# Antibody Fv design review: a bacterial FHA domain-containing protein

Target, a bacterial FHA domain-containing protein: MAKIILTKGGTVIQEMTLTKERTTIGRRAHNDLVIDNLAISGEHAVIITIYNDSFLEDLNSTNGTQVNGHPVTKHFLQHNDVIQMARYKLLYQVDTDEEIKDNRPKMFPVPRPDATITVLDGPSAGKEMLLTKVLTTIGRPGIQVAIVTRRPHGYELTHVEGQTYTRVNDTPLSAGARALKDDDVIDIAGTLMRFSWKSA

Starting Fv, with heavy (H:) and light (L:) chains each numbered sequentially: VH: EVQLQQSGPELVKPGASVKMSCKASGYKFIFASIHWVKQKPGQGLEWIGFIFPLYDLTKYNEKFKGKATLTSDKSSSTAYMELSSLTSKDSAVYYCARAIHLEPELAYWGQGTTLTVSS VL: DVLMTQTPLSLPVSLGDQASISCRSSQSLVRPGRPTQLEWYLQKPGQSPKLLIYKVSERFSGVPDRFSGSGSGTDFTLKISRVEAEDLGVYYCFQSSYFPLTFGGGTKLEIK

Structure prediction before any mutation:
């Protein structure tokens, strides 16, 4: 079950479990989460929640919405994401199966750092892309496209577009998602790329 | 090859509703938004809204809220648009278009569905 | 809403001419840390629009290199270095930086 914790200046104001498919956030009283401050738009943002997956959308607010310090219009939320609207912060949290399945203390108190894609060949060789988003597109539109999905326990790659499948370590992807390992080499749209993410 | 195949022309009476379809192929349907665009004869293009099928996330141009309803069926890779309370002002060609990435850059277009509303 | 204004409304040309189409937005399309999302489309008679340029200057797959896009902020230009018969039709600019997404009014490229 996912929840959001509203804070201002580090002080918890409200906690809300995301039980609705649509949870509205704004200044006006009809919102599910009301933030009564003029820096907050009347209809500021919405969180769409389906099967414990939550998606944040900014509703063209005057002052905008940030996640982990980056301005967003649309953002697929991950555990411990910090949503910021003016001086207010919303901490997004998801209960994990590990807490449900056994009583061992959690050994992972800190989120892993973002993974990196490094281009290995071609005109862009040496360029790096930090994988900060939940969904990141790689490849070339009209030729071959894949999506890197950030999960709580790692990254996975899914072939999206192209008559031939994207390859990882010279093996074509299947129709499903494939977990990415540190130093995996992705061959997509005529370009080789290295995925780098240190396992904990 | 990415293709968007739209349903055939519709002739309807004022006050009725119509539901048109956009069947997608050649890519993983759930990972790209489907946008809808209106074009009256001899006129420009007007953005209606989108659906992102992974989570049935919709966004509408305010002008079309209450007029258009966007849905999708993941199992058939088909997006739908329903237009309600039809008037002659709704007569147009309606296009579906797929985003190029996870951003709303419209790369692939259907052939259009002609809607005629006449008494 | 971001208003997109195209000039000229009609652009008569001879085959082989250079053509230039202007698009101006009512507000800057610059977003901090994000690419400027400005697209150009060609719609030929009886056809759906076809993507030519995205992100101001990126040619979509299969688009000839005689098409080029440029600009920043509020001012954007599509250039065709040598017009061919297949280039005739209506050109639209489109901003996809801010919702609602908005099209320009169109520029008809036609033979003199």
């Amino acid at each position: 079950m996912a929840k959001i914790i509203l804070t201002k200046g580090g002080t918890v104001i409200q906690e809300m479990t995301l039980t609705k498919e649509r949870t509205t956030i704004g200044r006006r009283a009809h919102n599910d989460l009301v933030i009564d401050n003029l820096a907050i738009s009347g209809e500021h943002a919405v969180i769409i929640t389906i099967y414990n997956d939550s998606f944040l959308e900014d509703l063209n607010s005057t002052n905008g919405t940030q996640v982990n310090g980056h301005p967003v219009t649309k953002h697929f939320l991950q555990h411990n994401d910090v949503i910021q609207m003016a001086r207010y912060k919303l901490l997004y949290q998801v209960d994990t199966d590990e807490e449900i399945k056994d009583n061992r203390p959690k050994m992972f108190p800190v989120p892993r750092p973002d993974a990196t894609i490094t281009v290995l060949d071609g005109p862009s060789a040496g360029k790096e892309m930090l994988l900060t988003k939940v969904l990141t597109t790689i490849g070339r539109p009209g030729i071959q496209v894949a999506i890197v999905t950030r999960r709580p326990h790692g990254y996975e790659l899914t072939h999206v577009e192209g008559q031939t499948y994207t390859r990882v370590n010279d093996t074509p992807l299947s129709a499903g998602a494939r977990a990415l390992k540190d130093d995996d080499v992705i061959d997509i749209a005529g370009t080789l790329m290295r995925f780098s993410w240190k396992s904990a | 090859e990415v293709q968007l195949q739209q349903s055939g022309p519709e002739l309807v009476k004022p006050g009725a509703s119509v539901k048109m379809s956009c069947k997608a192929s050649g890519y993983k349907f759930i990972f790209a938004s489907i946008h809808w665009v209106k074009q009256k004869p001899g006129q420009g293009l007007e953005w209606i809204g989108f659906i992102f099928p992974l989570y049935d996330l919709t966004k509408y141009n305010e002008k079309f809220k209450g007029k258009a309803t966007l849905t999708s069926d993941k199992s058939s890779s088909t997006a739908y648009m329903e237009l309600s309370s039809l008037t002659s002002k709704d007569s147009a060609v309606y296009y579906c278009a797929r985003a190029i990435h996870l951003e709303p850059e419209l790369a692939y277009w259907g052939q259009g569905t002609t809607l005629t509303v006449s008494s | 809403d971001v208003l997109m204004t195209q000039t000229p409304l009609s652009l008569p040309v001879s085959l082989g001419d250079q053509a230039s189409i202007s698009c101006r937005s009512s507000q800057s399309l610059v977003r901090p840390g994000r690419p400027t999302q400005l697209e150009w489309y060609l719609q030929k008679p009886g056809q759906s629009p076809k993507l030519l340029i995205y992100k101001v200057s990126e040619r979509f797959s299969g688009v000839p290199d005689r098409f080029s896009g440029s600009g920043s902020g509020t001012d954007f230009t599509l250039k065709i270095s040598r017009v061919e018969a297949e280039d005739l039709g209506v050109y639209y600019c489109f901003q996809s930086s801010y919702f609602p997404l908005t099209f320009g009014g169109g520029t008809k490229l036609e033979i003199k």

All structures and binding changes described here were computed, and none was measured.

## 1. H:Leu54 and H:Leu57

The first mutant put valine in place of H:Leu54 and tyrosine in place of H:Leu57, both in CDR-H2. H:Leu54 had grazed target Leu135, while H:Leu57 lay against target Ile48 and Phe55.

Predicted affinity fell, and the starting design remained the baseline. No reliable pose emerged. Tyrosine may have been too bulky for that hydrophobic patch, but the mutations were not separated.

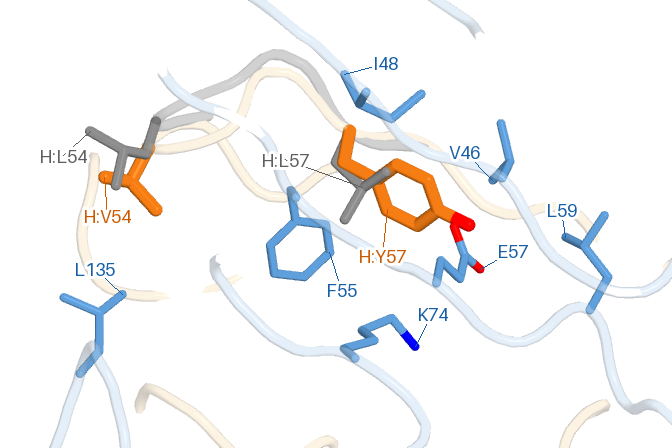
Valine in place of H:Leu54 and tyrosine in place of H:Leu57 near target Ile48, Phe55 and Leu135, with old side chains gray, new ones orange and target residues blue. These views use one predicted model apiece and draw its polar contacts as dashes; the description keeps to bonds found in a majority of the models.

## 2. H:Phe31 and L:Ser61

Tryptophan went in place of H:Phe31, a CDR-H1 residue resting on target Ile147, Thr158 and Val160. Asparagine went in place of L:Ser61, which brushed target Pro141, Gly142 and Ile143 from CDR-L2.

The mutant was predicted to bind worse and was dropped. Its placement was uncertain, so crowding by the larger indole ring is only one possible explanation.

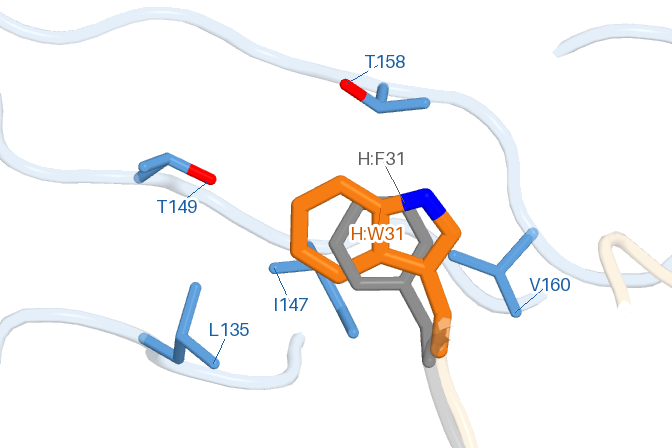
Tryptophan in place of H:Phe31, near target Ile147, Thr158 and Val160.

## 3. L:Pro32

This mutant had serine in place of L:Pro32, a CDR-L1 residue with no consistent target contact.

Predicted affinity was essentially unchanged, and the baseline kept proline. Serine made no lasting contact either, suggesting that the position mattered little at this stage.

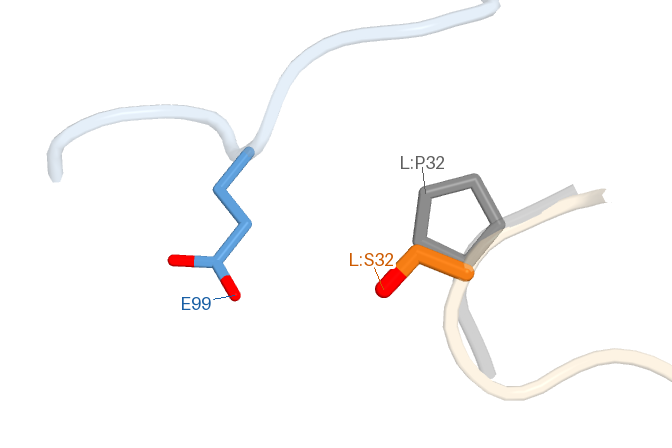
Serine in place of L:Pro32, with target Glu99.

## 4. H:Phe50 and L:Phe99

Valine in place of H:Phe50 (CDR-H2) was paired with isoleucine in place of L:Phe99 (CDR-L3). Neither ring had touched the target steadily.

Predicted affinity dropped, so both phenylalanines stayed. The mutant could not be positioned with confidence, and the earlier contacts do not explain the loss. The rings may have supported neighboring loops.

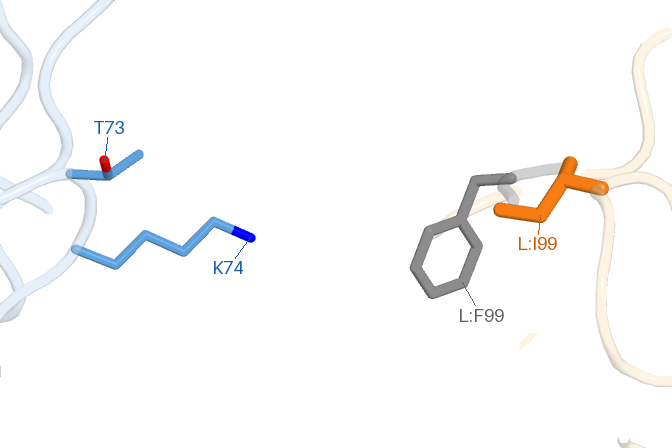
Isoleucine in place of L:Phe99, near target Thr73 and Lys74.

## 5. H:Tyr55 and L:Arg34

Here valine stood in place of H:Tyr55, which had packed against target Ile50 from CDR-H2. Leucine stood in place of L:Arg34, a CDR-L1 residue then lacking a stable partner.

This pair was predicted to bind worse and was set aside. No dependable complex was obtained. Valine may have been too short to cover Ile50, though losing the arginine could also have mattered.

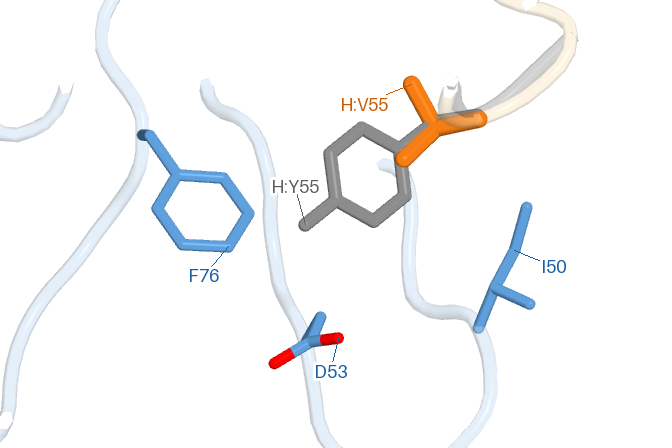
Valine in place of H:Tyr55, near target Ile50, Asp53 and Phe76.

## 6. H:Tyr55 and H:Leu102

The mutations were asparagine in place of H:Tyr55 and methionine in place of H:Leu102. The tyrosine had covered target Ile50, and the leucine, in CDR-H3, had met target Leu135 and Ile147.

Predicted affinity fell sharply, leaving the baseline as it was. The pose was unresolved. Two hydrophobic contacts were plausibly disturbed at once, one by a small polar amide and the other by a more flexible chain.

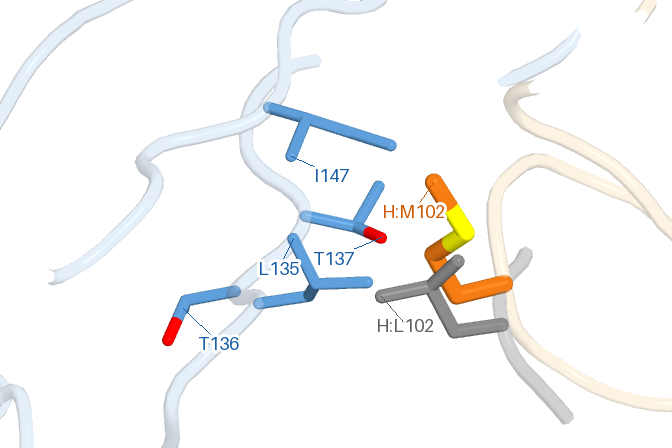
Methionine in place of H:Leu102, near target Leu135, Thr137 and Ile147.

## 7. H:Lys28 and H:Phe31

CDR-H1 received isoleucine in place of H:Lys28 and tyrosine in place of H:Phe31. The lysine had lain against target Thr158 and Val160, with a backbone-to-backbone hydrogen bond to Val160 and another hydrogen bond to the Ala175 backbone. The phenylalanine had touched target Ile147, Thr158 and Val160.

The mutant was predicted to bind better and became the baseline. H:Ile28 kept the packing and backbone bond with Val160, and H:Tyr31 sat on Ile147 and Val160. Their Thr158 and Ala175 contacts disappeared, as did H:Tyr27 packing against target Glu161. A β-branched residue may suit backbone pairing with a target strand, but neither mutation can be credited alone.

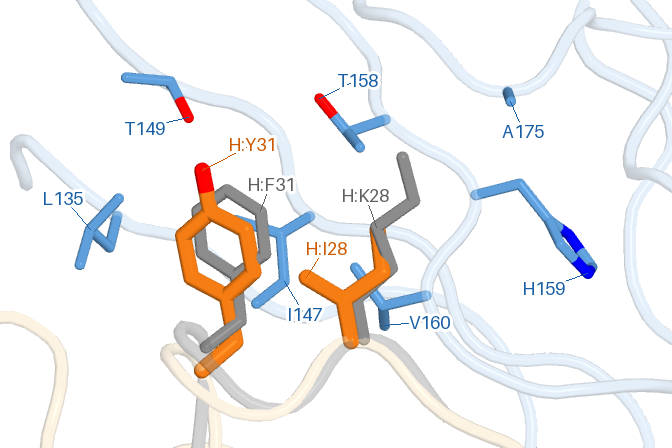
Isoleucine in place of H:Lys28 and tyrosine in place of H:Phe31, near target Ile147, Thr158, Val160 and Ala175.

## 8. H:Tyr31

Serine was tried in place of H:Tyr31, whose ring lay on target Ile147 and Val160.

The mutant was predicted to bind far worse, and tyrosine was retained. Although no trustworthy pose resulted, this lone mutation implicated the ring: serine offers a hydroxyl but almost no surface to cover those aliphatic side chains.

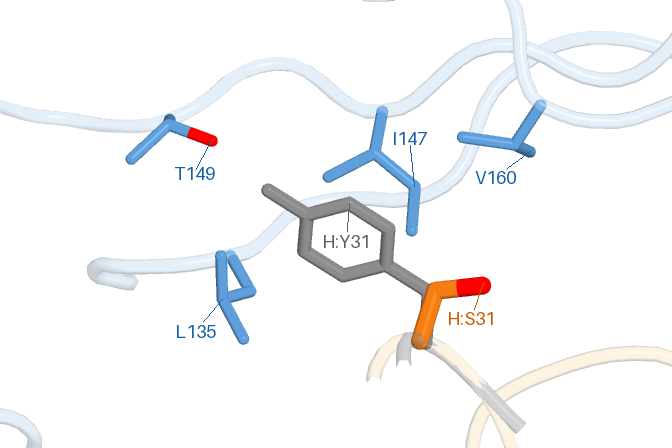
Serine in place of H:Tyr31, near target Leu135, Ile147 and Val160.

## 9. H:Leu102

This mutant carried tyrosine in place of H:Leu102, which packed against target Leu135 and Ile147.

A large fall in predicted affinity kept leucine in the baseline. The binding geometry could not be settled. With nothing else changed, the likely cause was a long, rigid ring in a space that fitted leucine.

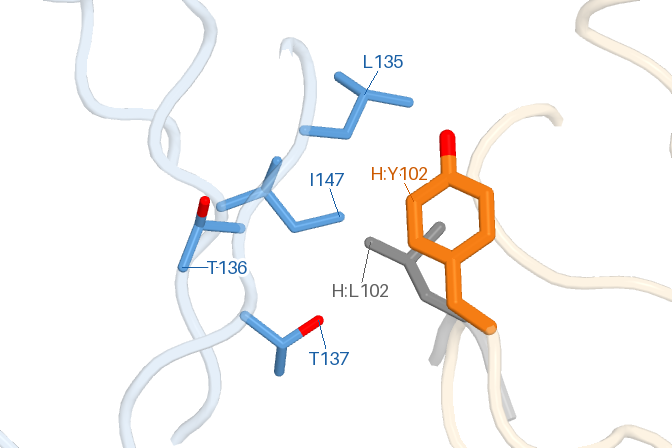
Tyrosine in place of H:Leu102, near target Leu135, Thr137 and Ile147.

## 10. H:Leu102 and L:Tyr54

Isoleucine in place of H:Leu102 came with histidine in place of L:Tyr54. The leucine had contacted target Leu135 and Ile147, whereas the framework tyrosine only skimmed target Pro141.

Predicted affinity was much lower, and neither mutation was kept. There was no convincing pose to inspect. Isoleucine matches leucine in size but branches earlier, so shape may have mattered, unless the framework change was responsible.

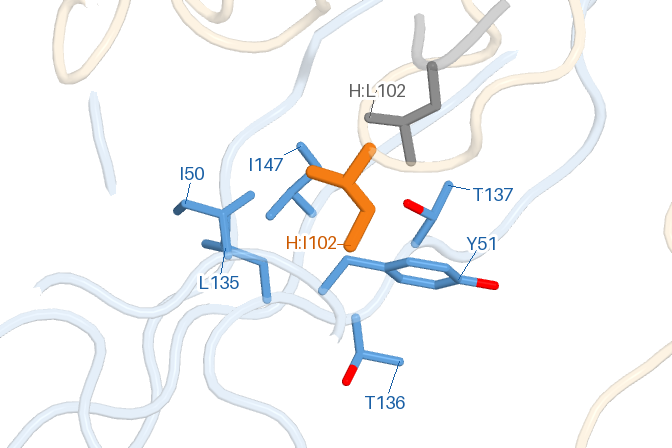
Isoleucine in place of H:Leu102, near target Tyr51, Leu135 and Ile147.

## 11. H:Ile28 and H:Leu102

Leucine went in place of H:Ile28, which packed and paired backbones with target Val160. Histidine went in place of H:Leu102, the partner of target Leu135 and Ile147.

The combination was predicted to bind much worse and was discarded. Its pose remained in doubt. A polar ring seems poorly suited to that aliphatic patch, although H:Leu28 may have contributed.

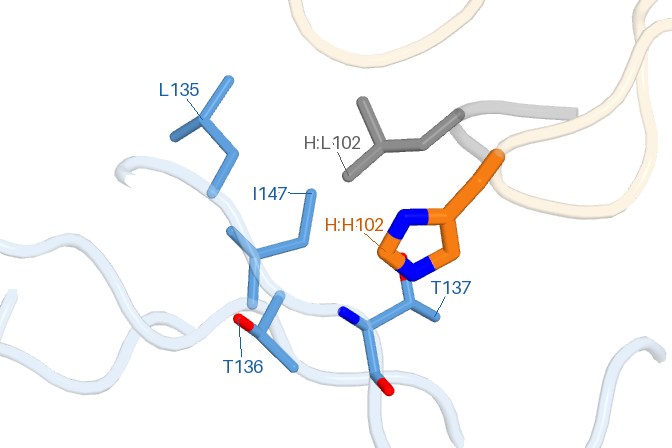
Histidine in place of H:Leu102, near target Leu135, Thr137 and Ile147.

## 12. H:His101

The sole mutation was valine in place of H:His101 in CDR-H3. In the baseline, histidine touched target Val145, Val160 and Glu161, and hydrogen-bonded to Glu161 and, through its own backbone, to target Thr137.

Predicted affinity rose greatly, making this the new baseline. Valine gave up both hydrogen bonds and nestled among target Thr137, Val145, Ile147 and Val160. H:Leu102 gained packing with Thr137, H:Tyr27 with Glu161 and L:Phe60 with target Gly142, while H:Tyr108 stopped packing against Glu161. A compact nonpolar side chain probably filled this largely hydrophobic strand surface better than imidazole had.

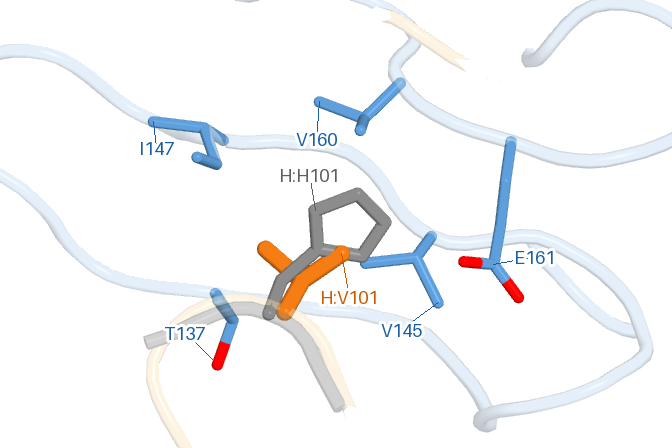
Valine in place of H:His101, among target Thr137, Val145, Ile147, Val160 and Glu161.

## 13. H:Tyr31 and L:Arg34

Leucine in place of H:Tyr31 was combined with aspartate in place of L:Arg34. The tyrosine had spanned target Ile147 and Val160, and the arginine had just reached target Asn52.

Predicted affinity dropped steeply, so the baseline stood. H:Leu31 kept only Val160. Both H:Val101 and H:Leu102 lost target Thr137, and H:Tyr27 lost target Glu161. L:Asp34 packed and hydrogen-bonded with Asn52, and H:Leu57 reached target Phe76, but these additions apparently could not compensate. The missing ring was a plausible cause, as was a new negative charge near target Asp53.

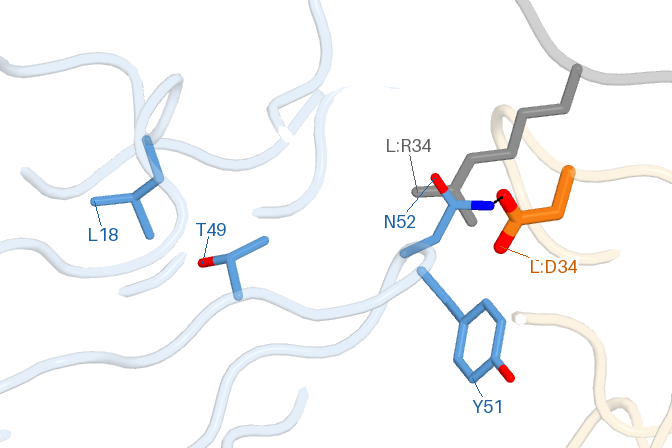
Aspartate in place of L:Arg34, near target Tyr51 and Asn52.

## 14. H:Gly26 and H:Ile28

This CDR-H1 mutant had lysine in place of H:Gly26 and phenylalanine in place of H:Ile28. Glycine had lightly touched target Val160 and Glu161, while isoleucine packed and paired backbones with Val160.

It was predicted to bind worse and was not carried forward. H:Lys26 found no steady partner. H:Phe28 preserved the Val160 interactions and added target Thr158, so the contacts hardly explain the decline. Losing glycine's flexibility may have strained the loop.

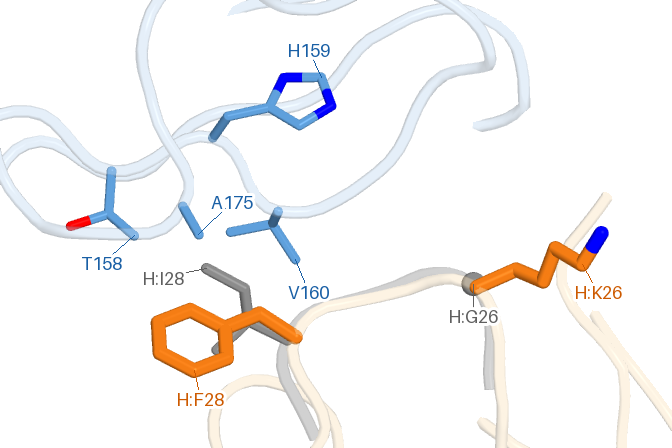
Lysine in place of H:Gly26 and phenylalanine in place of H:Ile28, near target Thr158, Val160 and Ala175.

## 15. H:Ile34 and H:Leu106

Methionine was placed in CDR-H1 in place of H:Ile34, with isoleucine in place of H:Leu106 in CDR-H3. Neither original residue had a persistent target contact.

Predicted affinity rose, and both mutations joined the baseline. The new residues also stayed clear of the target, but H:Tyr31 now reached target Leu135. One or both may have adjusted the loops from behind.

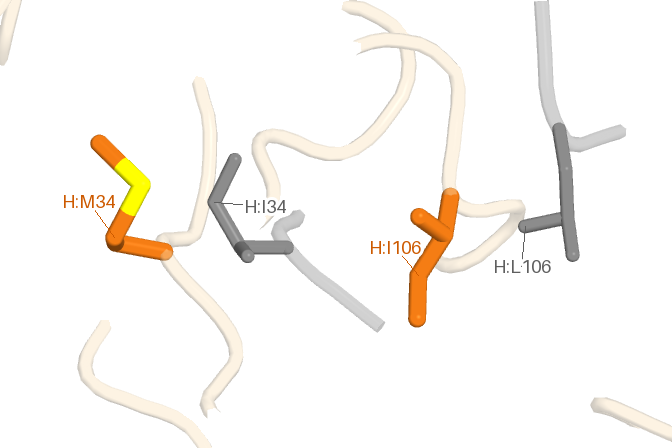
Methionine in place of H:Ile34 and isoleucine in place of H:Leu106, with no target residue near enough to draw.

## 16. H:Asp56 and H:Leu102

Glutamate was introduced in place of both H:Asp56 and H:Leu102. The CDR-H2 aspartate had grazed target Lys74, and the leucine had packed against target Leu135, Thr137 and Ile147.

The mutant was predicted to bind far worse, and the baseline was unchanged. H:Glu56 still only grazed Lys74. H:Glu102 kept Leu135 and Ile147 but lost Thr137 and lay close to target Glu21. H:Val101 also lost Thr137, and a salt bridge between L:Arg34 and target Asp53 vanished. Repulsion from Glu21 and a charge against a hydrophobic patch were the likeliest costs.

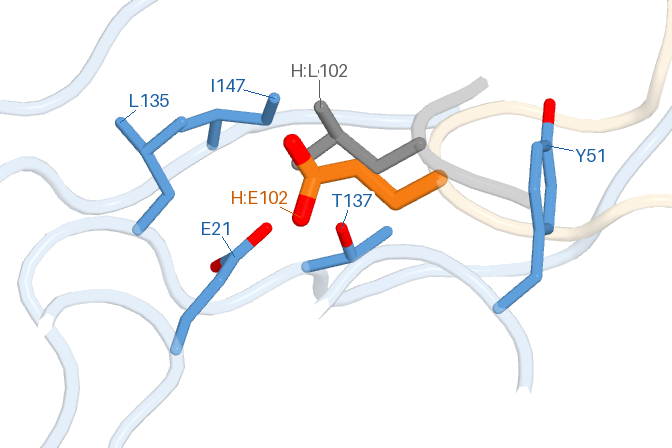
Glutamate in place of H:Leu102, near target Glu21, Leu135, Thr137 and Ile147.

## 17. H:Tyr27 and H:Tyr108

Arginine in place of H:Tyr27 (CDR-H1) accompanied phenylalanine in place of H:Tyr108 (CDR-H3). The former tyrosine had been in light contact with target Val160 and Glu161, and the latter had hydrogen-bonded to Glu161.

Predicted affinity fell a long way, and both tyrosines were kept. H:Arg27 touched target Thr158 and bonded to the Ala175 backbone, while H:Phe108, lacking a hydroxyl, lost the Glu161 bond and lay against target Gly142. H:Ile28 gained Glu161 packing but lost its backbone bond with Val160. L:Phe60 and L:Ser61 left Gly142, with the serine bonding to the target Pro141 backbone instead. The broken Glu161 and Val160 bonds probably outweighed the additions.

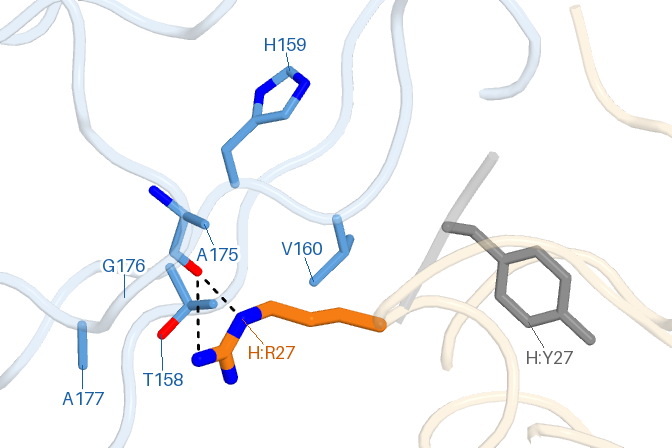
Arginine in place of H:Tyr27, near target Thr158, Val160 and Ala175.

## The resulting design

The best design was mutant 15, carrying H:Ile28, H:Tyr31, H:Met34, H:Val101 and H:Ile106. It was predicted to bind far better than the start, with a confidently modelled interface.

Final sequence: VH: EVQLQQSGPELVKPGASVKMSCKASGYIFIYASMHWVKQKPGQGLEWIGFIFPLYDLTKYNEKFKGKATLTSDKSSSTAYMELSSLTSKDSAVYYCARAIVLEPEIAYWGQGTTLTVSS VL: DVLMTQTPLSLPVSLGDQASISCRSSQSLVRPGRPTQLEWYLQKPGQSPKLLIYKVSERFSGVPDRFSGSGSGTDFTLKISRVEAEDLGVYYCFQSSYFPLTFGGGTKLEIK

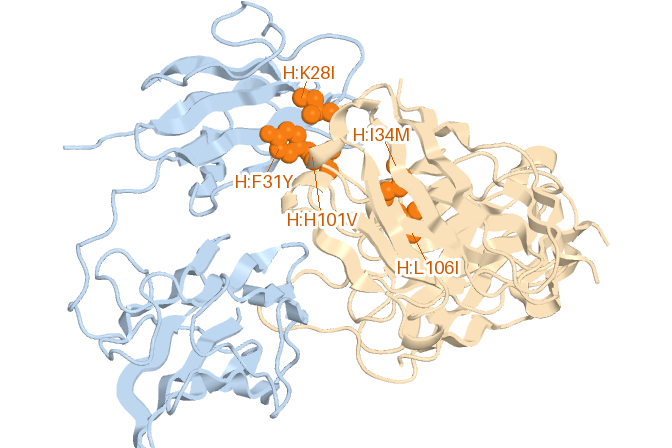
The whole final complex, with the target pale blue, the binder pale orange and side chains that differ from the start as orange spheres.

## What the predictions favor

The predictions favored closely fitted hydrophobic cover of target Leu135, Thr137, Val145, Ile147 and Val160. That meant compact valine at H:101, the clearest single gain, leucine at H:102 and a tyrosine-sized ring at H:31. Every replacement of H:Leu102 accompanied a large predicted loss, though only tyrosine was tested alone.

Beside this patch, the favored design paired the H:Ile28 backbone with target Val160 and met target Glu161 with an H:Arg98 salt bridge and an H:Tyr108 hydrogen bond. A second patch, target Ile48, Ile50, Phe55 and Phe76, was covered by aromatic and aliphatic residues including H:Phe50, H:Tyr55, H:Leu57 and L:Phe99. L:Arg31 and L:Arg34 supplied positive charge to target Asp53. Evidence for these positions was less direct, coming from paired mutations or modelled contacts alone.

The predictions argued against shrinking H:31, putting bulk or negative charge at H:102, and trading the Val160 and Glu161 hydrogen bonds for peripheral contacts. Fit on the hydrophobic core appeared to count for more than extra polar contacts at its edge.